Designing a minibinder against bacterial methionine aminopeptidase

A phenylalanine on an exposed strand is the landmark of this site on bacterial methionine aminopeptidase, the enzyme that trims the initial methionine from new proteins.

Target sequence: MVPRDTSKMFIVGKPTIMGERLCRITQESLYLALRMVKPGINLREIGAAIQKFVEAEGFSVVREYCGHGIGRGFHEEPQVLHYDSRETNVVLKPGMTFTIEPMVNAGKKEIRTMKDGWTVKTKDRSLSAQYEHTIVVTDNGCEILTLRKDDTIPAIISHDE

Starting minibinder, 63 residues: VDSLDLSPFEGLASAKKIRRLVNMILEVSRRDPSLPIFNVAVRDGGLRARPADPSRSIELRVR

The predicted pose of the binder on its target:
């Protein structure tokens, strides 16, 4: 059984305009990445596109978290960075299964791990948002294994030519 | 806020876990209106939530 990690933002009270925008832009950065997934694309291209989109909106991508490959009960390769890195050189192939999970700060990208060793806050205390899906690379795109009824992207994304 | 619709997570987590997490989120939000936005995740087979605002070190978990 493939583990199915996923996340989204929920608004339960009265958000600020910035807070609503942060949530929307974070989801759109995930969707943009999902539409790029296909055999032959390099993960570096996907990370660069996420970063470019997020930064154009005045937000930042948290560097310390990445998507990951899915295996039997633990994180595996590949690491899926949500920013451009020249060290990223992974060409996608059909059957590869991984998460894409951009974490986006309304302010600067830096985060801080608290003294308990696992609590993480933005260094400037700005809002942070995250959306995540688990996907599998298909012969001509991807399938989103964690699609929810409120997603506005199809479960199977195809790039037929 | 009297309710929160986590039905998008149906099929990804049990109804019991979803209901428990909803109650926890609503309680936090009721006590602190400055926390109107939460991330909700399925991770490692469990449900978690935390506010978007890091001014509070809050993580809600249902296992």

In the starting design, binder residues 38 to 42 paired backbone to backbone with that strand, while binder Leu4, Leu6, Phe9 and Val40 gathered around its phenylalanine, Phe10. All structures and binding effects here are a prediction model's educated guesses, not measurements. Each candidate was made by editing the best binder so far, the incumbent, and was compared with it.

1. Ser55Val changed a loop serine that only grazed target Lys121. In the computational screen, it was predicted to leave binding about the same, and the incumbent stayed. Valine also just brushed the lysine, apparently finding little to bury itself against.

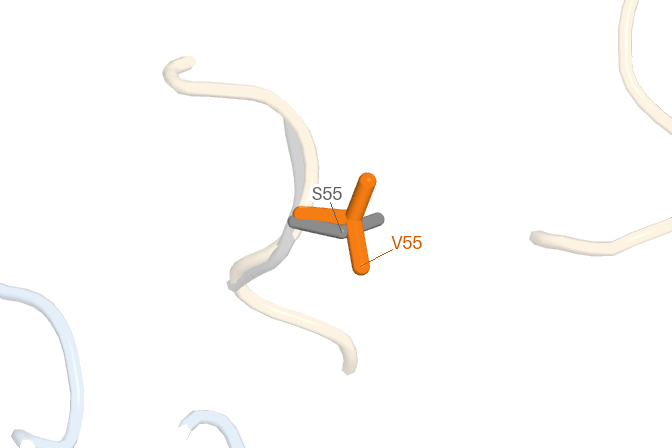
Ser55Val, with the old side chain gray and the new orange; target residues, blue in close-ups, are too distant to appear. The close-ups each come from a single predicted structure, whose polar contacts are dashed; a bond that most other predictions lack is treated as absent in the text.

2. Asn23Asp and Ser29Ala altered helix positions with little or no target contact, while Asn39Phe replaced a strand residue that touched target Met9 and hydrogen-bonded to Ser7 and the Gln130 backbone. The resulting binder was predicted to grip about as firmly as the incumbent and was set aside. Phenylalanine rested against the same partners, so packing may have compensated for the lost hydrogen bonds.

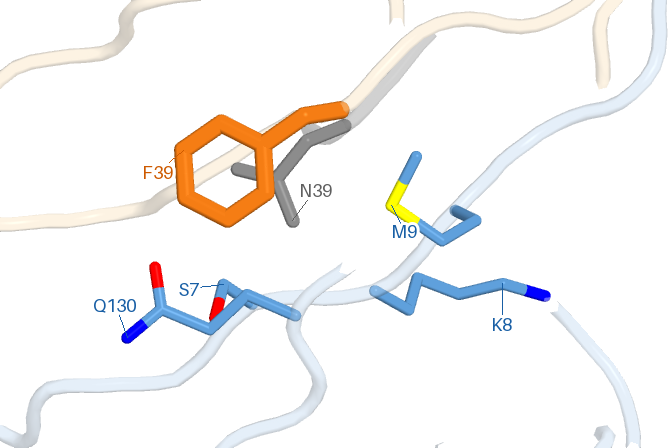
Asn39Phe beside target Ser7, Met9 and Gln130.

3. Pro36Asn edited the loop just before the binder's pairing strand, where proline made backbone hydrogen bonds with target Val12 and Gly13 and lay against Gly13, Lys14 and Pro15. When it was modeled, the complex was stabilized, making this the incumbent. Asparagine kept the backbone pairing with Val12 and added hydrogen bonds to the target backbone at Val12 and Lys14. Its amide, which proline lacks, plausibly secured this end of the strand.

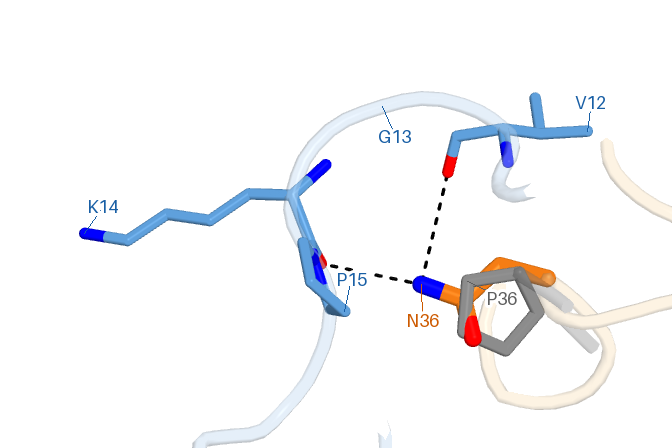
Pro36Asn with target Val12, Gly13, Lys14 and Pro15.

4. Asp44Ser removed a negative charge near target Asp5, and Ala52Ser changed a loop residue whose backbone paired with target Ser128. Predicted affinity was essentially unaltered, and neither edit was kept. The charge repulsion disappeared and both serines gained hydrogen bonds, which perhaps merely replaced bonds to water.

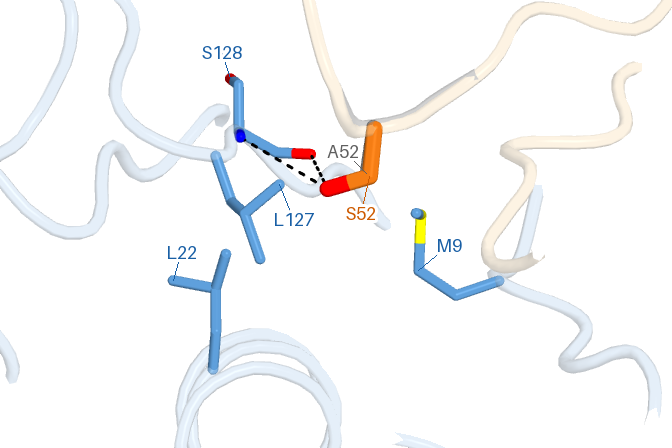
Ala52Ser near target Met9, Leu127 and Ser128.

5. Leu6Tyr and Val40Met enlarged a loop residue and a strand residue that both touched target Phe10, and Asp53Tyr replaced a loop contact with target Leu127. This variant was predicted to be a far weaker binder than the incumbent and was dropped. Met40 and Tyr53 kept their partners, but binder Tyr6 and Phe9 lost Phe10. Crowding of that hydrophobic cluster seemed likely, though no single edit could be blamed.

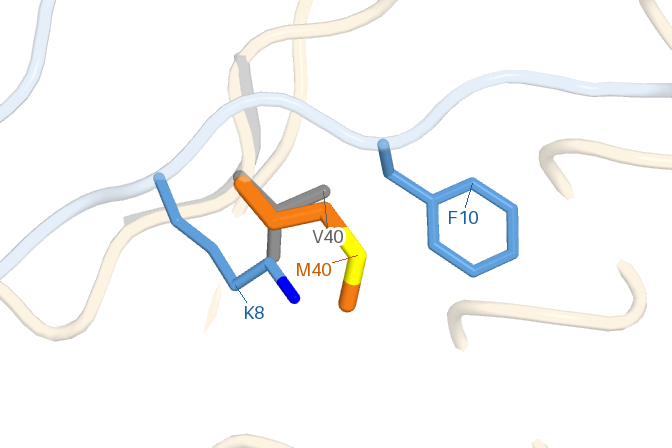
Val40Met beside target Lys8 and Phe10.

6. Ala52Gly stripped the methyl group from the loop residue paired with target Ser128. The screen predicted no real change in binding, so alanine stayed. Glycine preserved the backbone hydrogen bond, as serine had, suggesting that the backbone mattered more here than the choice of small side chain.

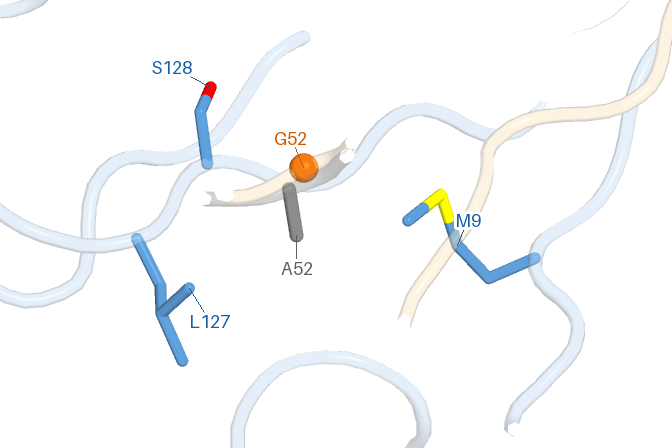
Ala52Gly with target Met9, Leu127 and Ser128.

7. Pro8Arg replaced a loop proline lying against target Arg148 and Asp150. It yielded a binder expected to grip less firmly, which was discarded. Arginine touched Asp150 without forming a salt bridge and lost Arg148. A flexible, positive side chain probably suited the neighborhood of another arginine less well than a compact ring did.

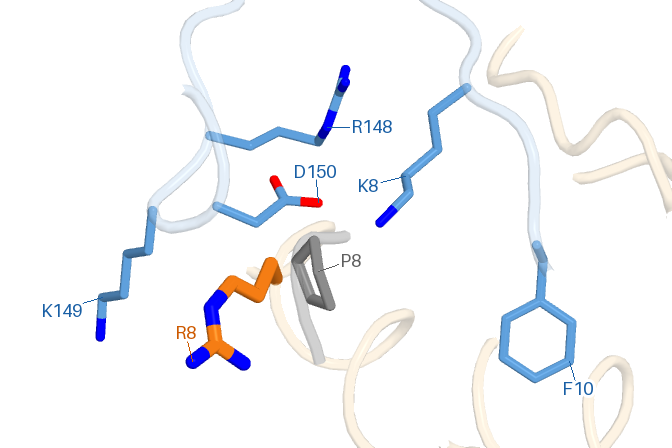
Pro8Arg near target Phe10, Arg148 and Asp150.

8. Ile37Val, Val42Ile and Arg43Gly all fell in the pairing strand. Ile37 had touched target Ile11, Pro15 and Gly19, Val42 had paired with target Thr6, and Arg43 had formed salt bridges with target Glu101 and Glu132. The modeled complex was destabilized, and the incumbent stood. Ile42 behaved like the valine before it, but Val37 reached only Ile11 and glycine gave up the salt bridges. Either loss could have been responsible.

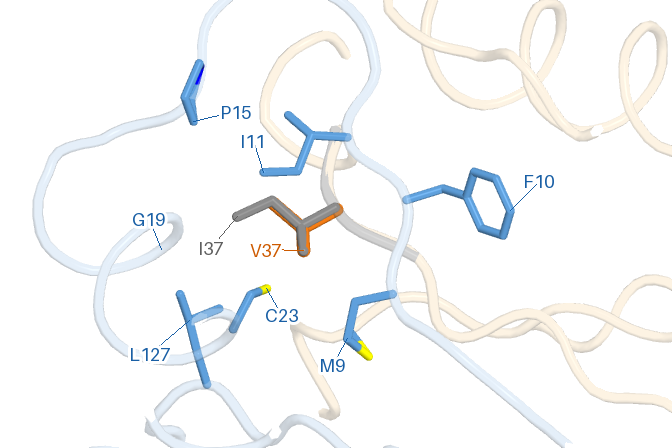
Ile37Val among target Ile11, Pro15, Gly19 and Cys23.

9. Asn36Pro restored proline where asparagine bonded to the backbone of target Val12 and Lys14, and Asn39Phe again replaced the partner of target Ser7, Met9 and Gln130. Predicted affinity was compromised, so both asparagines stayed. The new residues offered packing in place of side-chain hydrogen bonds. Proline was the likelier cause, since it undid an isolated gain, whereas Phe39 had been tolerated in candidate 2.

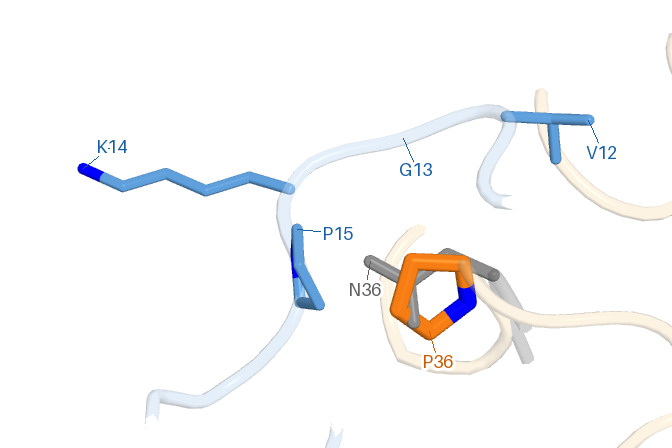
Asn36Pro with target Val12, Gly13, Lys14 and Pro15.

10. Asn39Tyr changed the same strand neighbor of target Ser7, Met9 and Gln130, while Val40Ser replaced the valine against target Phe10. The variant was computed to be a much weaker binder and was rejected. Tyrosine packed as phenylalanine had, and serine hydrogen-bonded to the target's Lys8 backbone but abandoned Phe10. Losing that hydrophobic contact was a plausible cause, although tyrosine may have contributed.

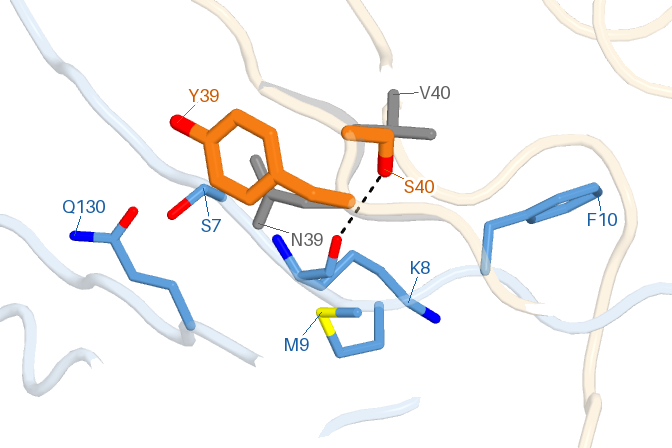
Asn39Tyr and Val40Ser along target Ser7 to Phe10, with Gln130.

11. Asp5Asn altered a loop residue that skimmed target Phe10, Asn39His the strand residue bonded to target Ser7 and Gln130, and Arg43Ile the partner of target Glu101 and Glu132. Together they were predicted to weaken binding, and none was kept. Asn5 remained peripheral, and histidine kept the hydrogen bond to Ser7 but not to Gln130. Uncharged isoleucine lost the salt bridges, a suspect shared with candidate 8.

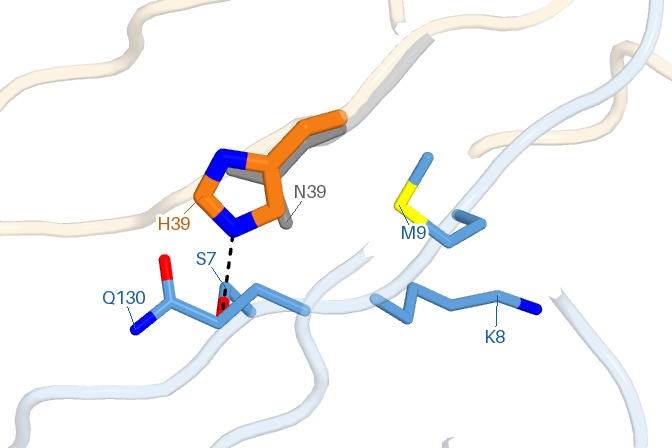
Asn39His beside target Ser7, Met9 and Gln130.

12. Leu12Met changed a loop residue resting on target Arg148, and Arg43Lys swapped the positive group facing target Glu101 and Glu132. The resulting binder was predicted to grip more firmly and became the incumbent. Methionine spanned target Thr6, Thr146 and Arg148, while lysine kept the glutamates and added a salt bridge to target Asp5. Broader packing, better charge pairing or both may have helped.

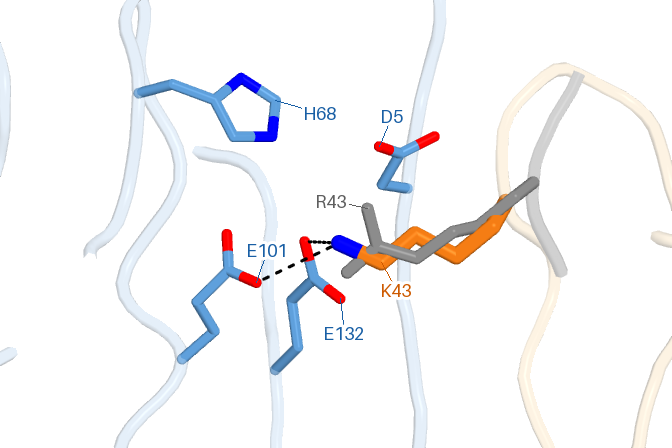
Arg43Lys among target Asp5, His68, Glu101 and Glu132.

13. Pro8Val replaced the proline now touching target Phe10, Arg148 and Asp150, and Ser55Val revisited the serine near target Lys121. Modeling them destabilized the complex, and both were dropped. Val8 kept proline's partners and Val55 hardly engaged, but binder Met12 lost target Arg148 and binder Leu26 lost target Val12. Since Ser55Val alone had been neutral, the loop may have missed proline's rigidity.

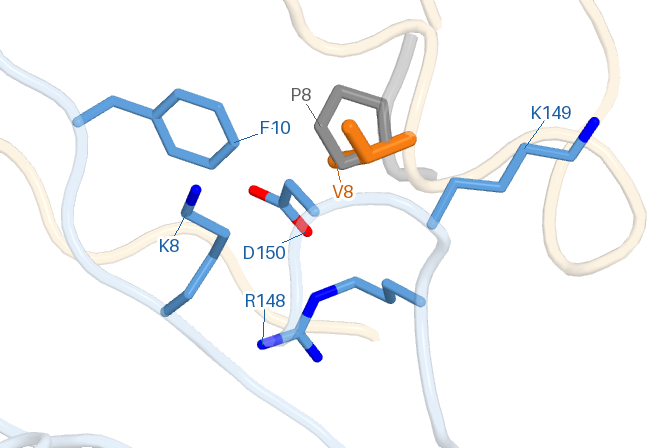
Pro8Val near target Phe10, Arg148 and Asp150.

14. Asn39Gly removed the strand side chain that met target Ser7, Met9 and Gln130, and Asp53Gln changed the loop contact with target Leu127. Predicted affinity was severely compromised, and the incumbent remained. The binder could not be placed reliably, leaving no contacts to interpret. Glycine may have loosened the strand, but its effect could not be separated from glutamine's.

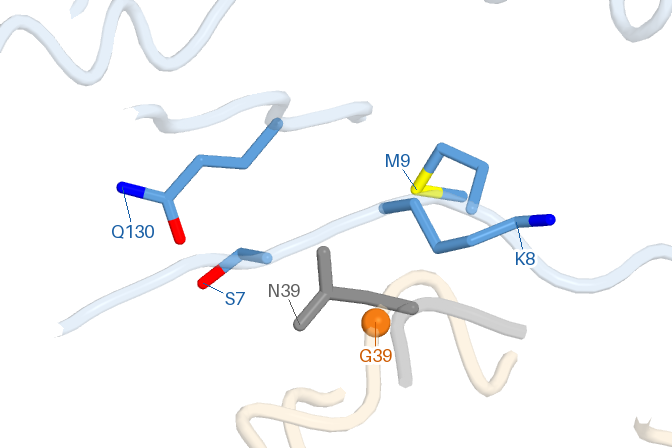
Asn39Gly with target Ser7, Met9 and Gln130.

15. Asp2Glu lengthened a loop residue with no steady target partner, Pro54Ser replaced a proline lying on target Lys121, Arg125 and Ser126, and Ser55Val changed its neighbor at the fringe of Lys121. This variant was predicted to be a stronger binder and took over as incumbent. Glu2 reached target Val12 and the Gly13 backbone. Val55 now nestled against target Tyr65, Met103, Val120 and Lys121, pairing its backbone with Val120. Binder Asp53 gained a salt bridge to Lys121, and binder Arg56 engaged target Trp118. Removing proline perhaps freed the loop to bring valine to a hydrophobic patch it had previously missed, though that edit was never tested alone.

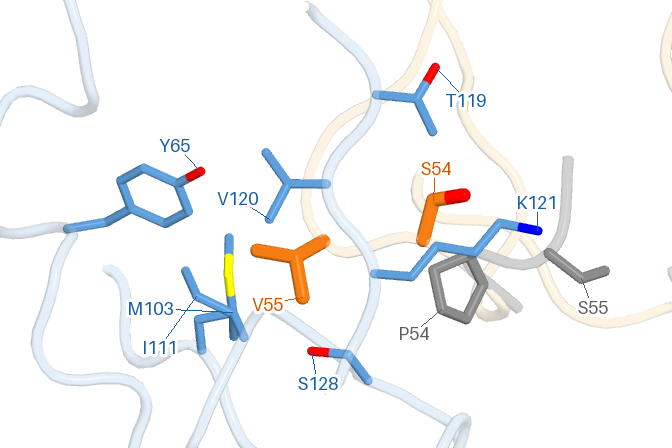
Ser55Val and Pro54Ser near target Tyr65, Met103, Val120 and Lys121, with the old binder laid onto the new pose.

16. Phe9Tyr, Met12Glu and Val55Tyr all changed loop contacts. Phe9 had touched target Lys8, Phe10 and Arg148, Met12 had covered target Thr6, Thr146 and Arg148, and Val55 had occupied the patch around target Met103. The screen predicted weaker binding, and the edits were discarded. Both tyrosines largely kept their predecessors' partners, but Glu12 made no lasting contact and binder Asp53 lost its salt bridge to target Lys121. Charge at position 12 or bulk at 55 could have explained the decline.

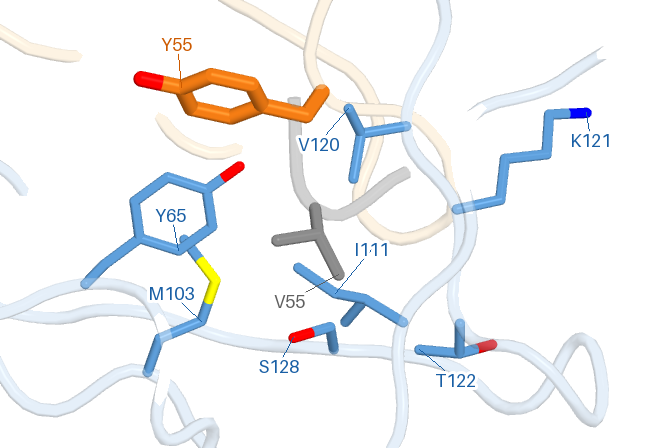
Val55Tyr among target Tyr65, Met103, Val120 and Lys121.

The best design overall was candidate 15, predicted to bind far better than the start. It carried Asp2Glu, Leu12Met, Pro36Asn, Arg43Lys, Pro54Ser and Ser55Val.

Final sequence: VESLDLSPFEGMASAKKIRRLVNMILEVSRRDPSLNIFNVAVKDGGLRARPADSVRSIELRVR

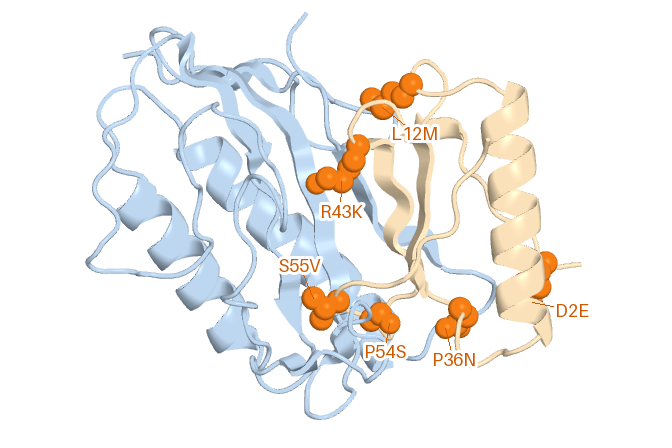
The final complex, with the target pale blue, the binder pale orange and side chains that differ from the start as orange spheres.

The predictions favored a binder strand paired with the target from Thr6 to Val12, with hydrophobic side chains such as binder Leu6, Phe9 and Val40 around target Phe10. At that strand's ends, they preferred a hydrogen-bonding asparagine at 36 and a positive charge at 43, facing target Glu101 and Glu132. In the binder's loops, they favored proline at 8, methionine at 12 and, in company with Ser54 and Glu2, a valine at 55 against target Tyr65, Met103 and Val120. Binder position 52 accepted each small residue tried, and 39 accepted asparagine or, in one combination, phenylalanine.

The predictions argued against replacing binder Pro8 or restoring Pro36. With less certainty, because those edits came in groups, they also disfavored bulkier or polar residues at binder positions 6 and 40, glycine at 39, a negative charge at 12 and an uncharged residue at 43.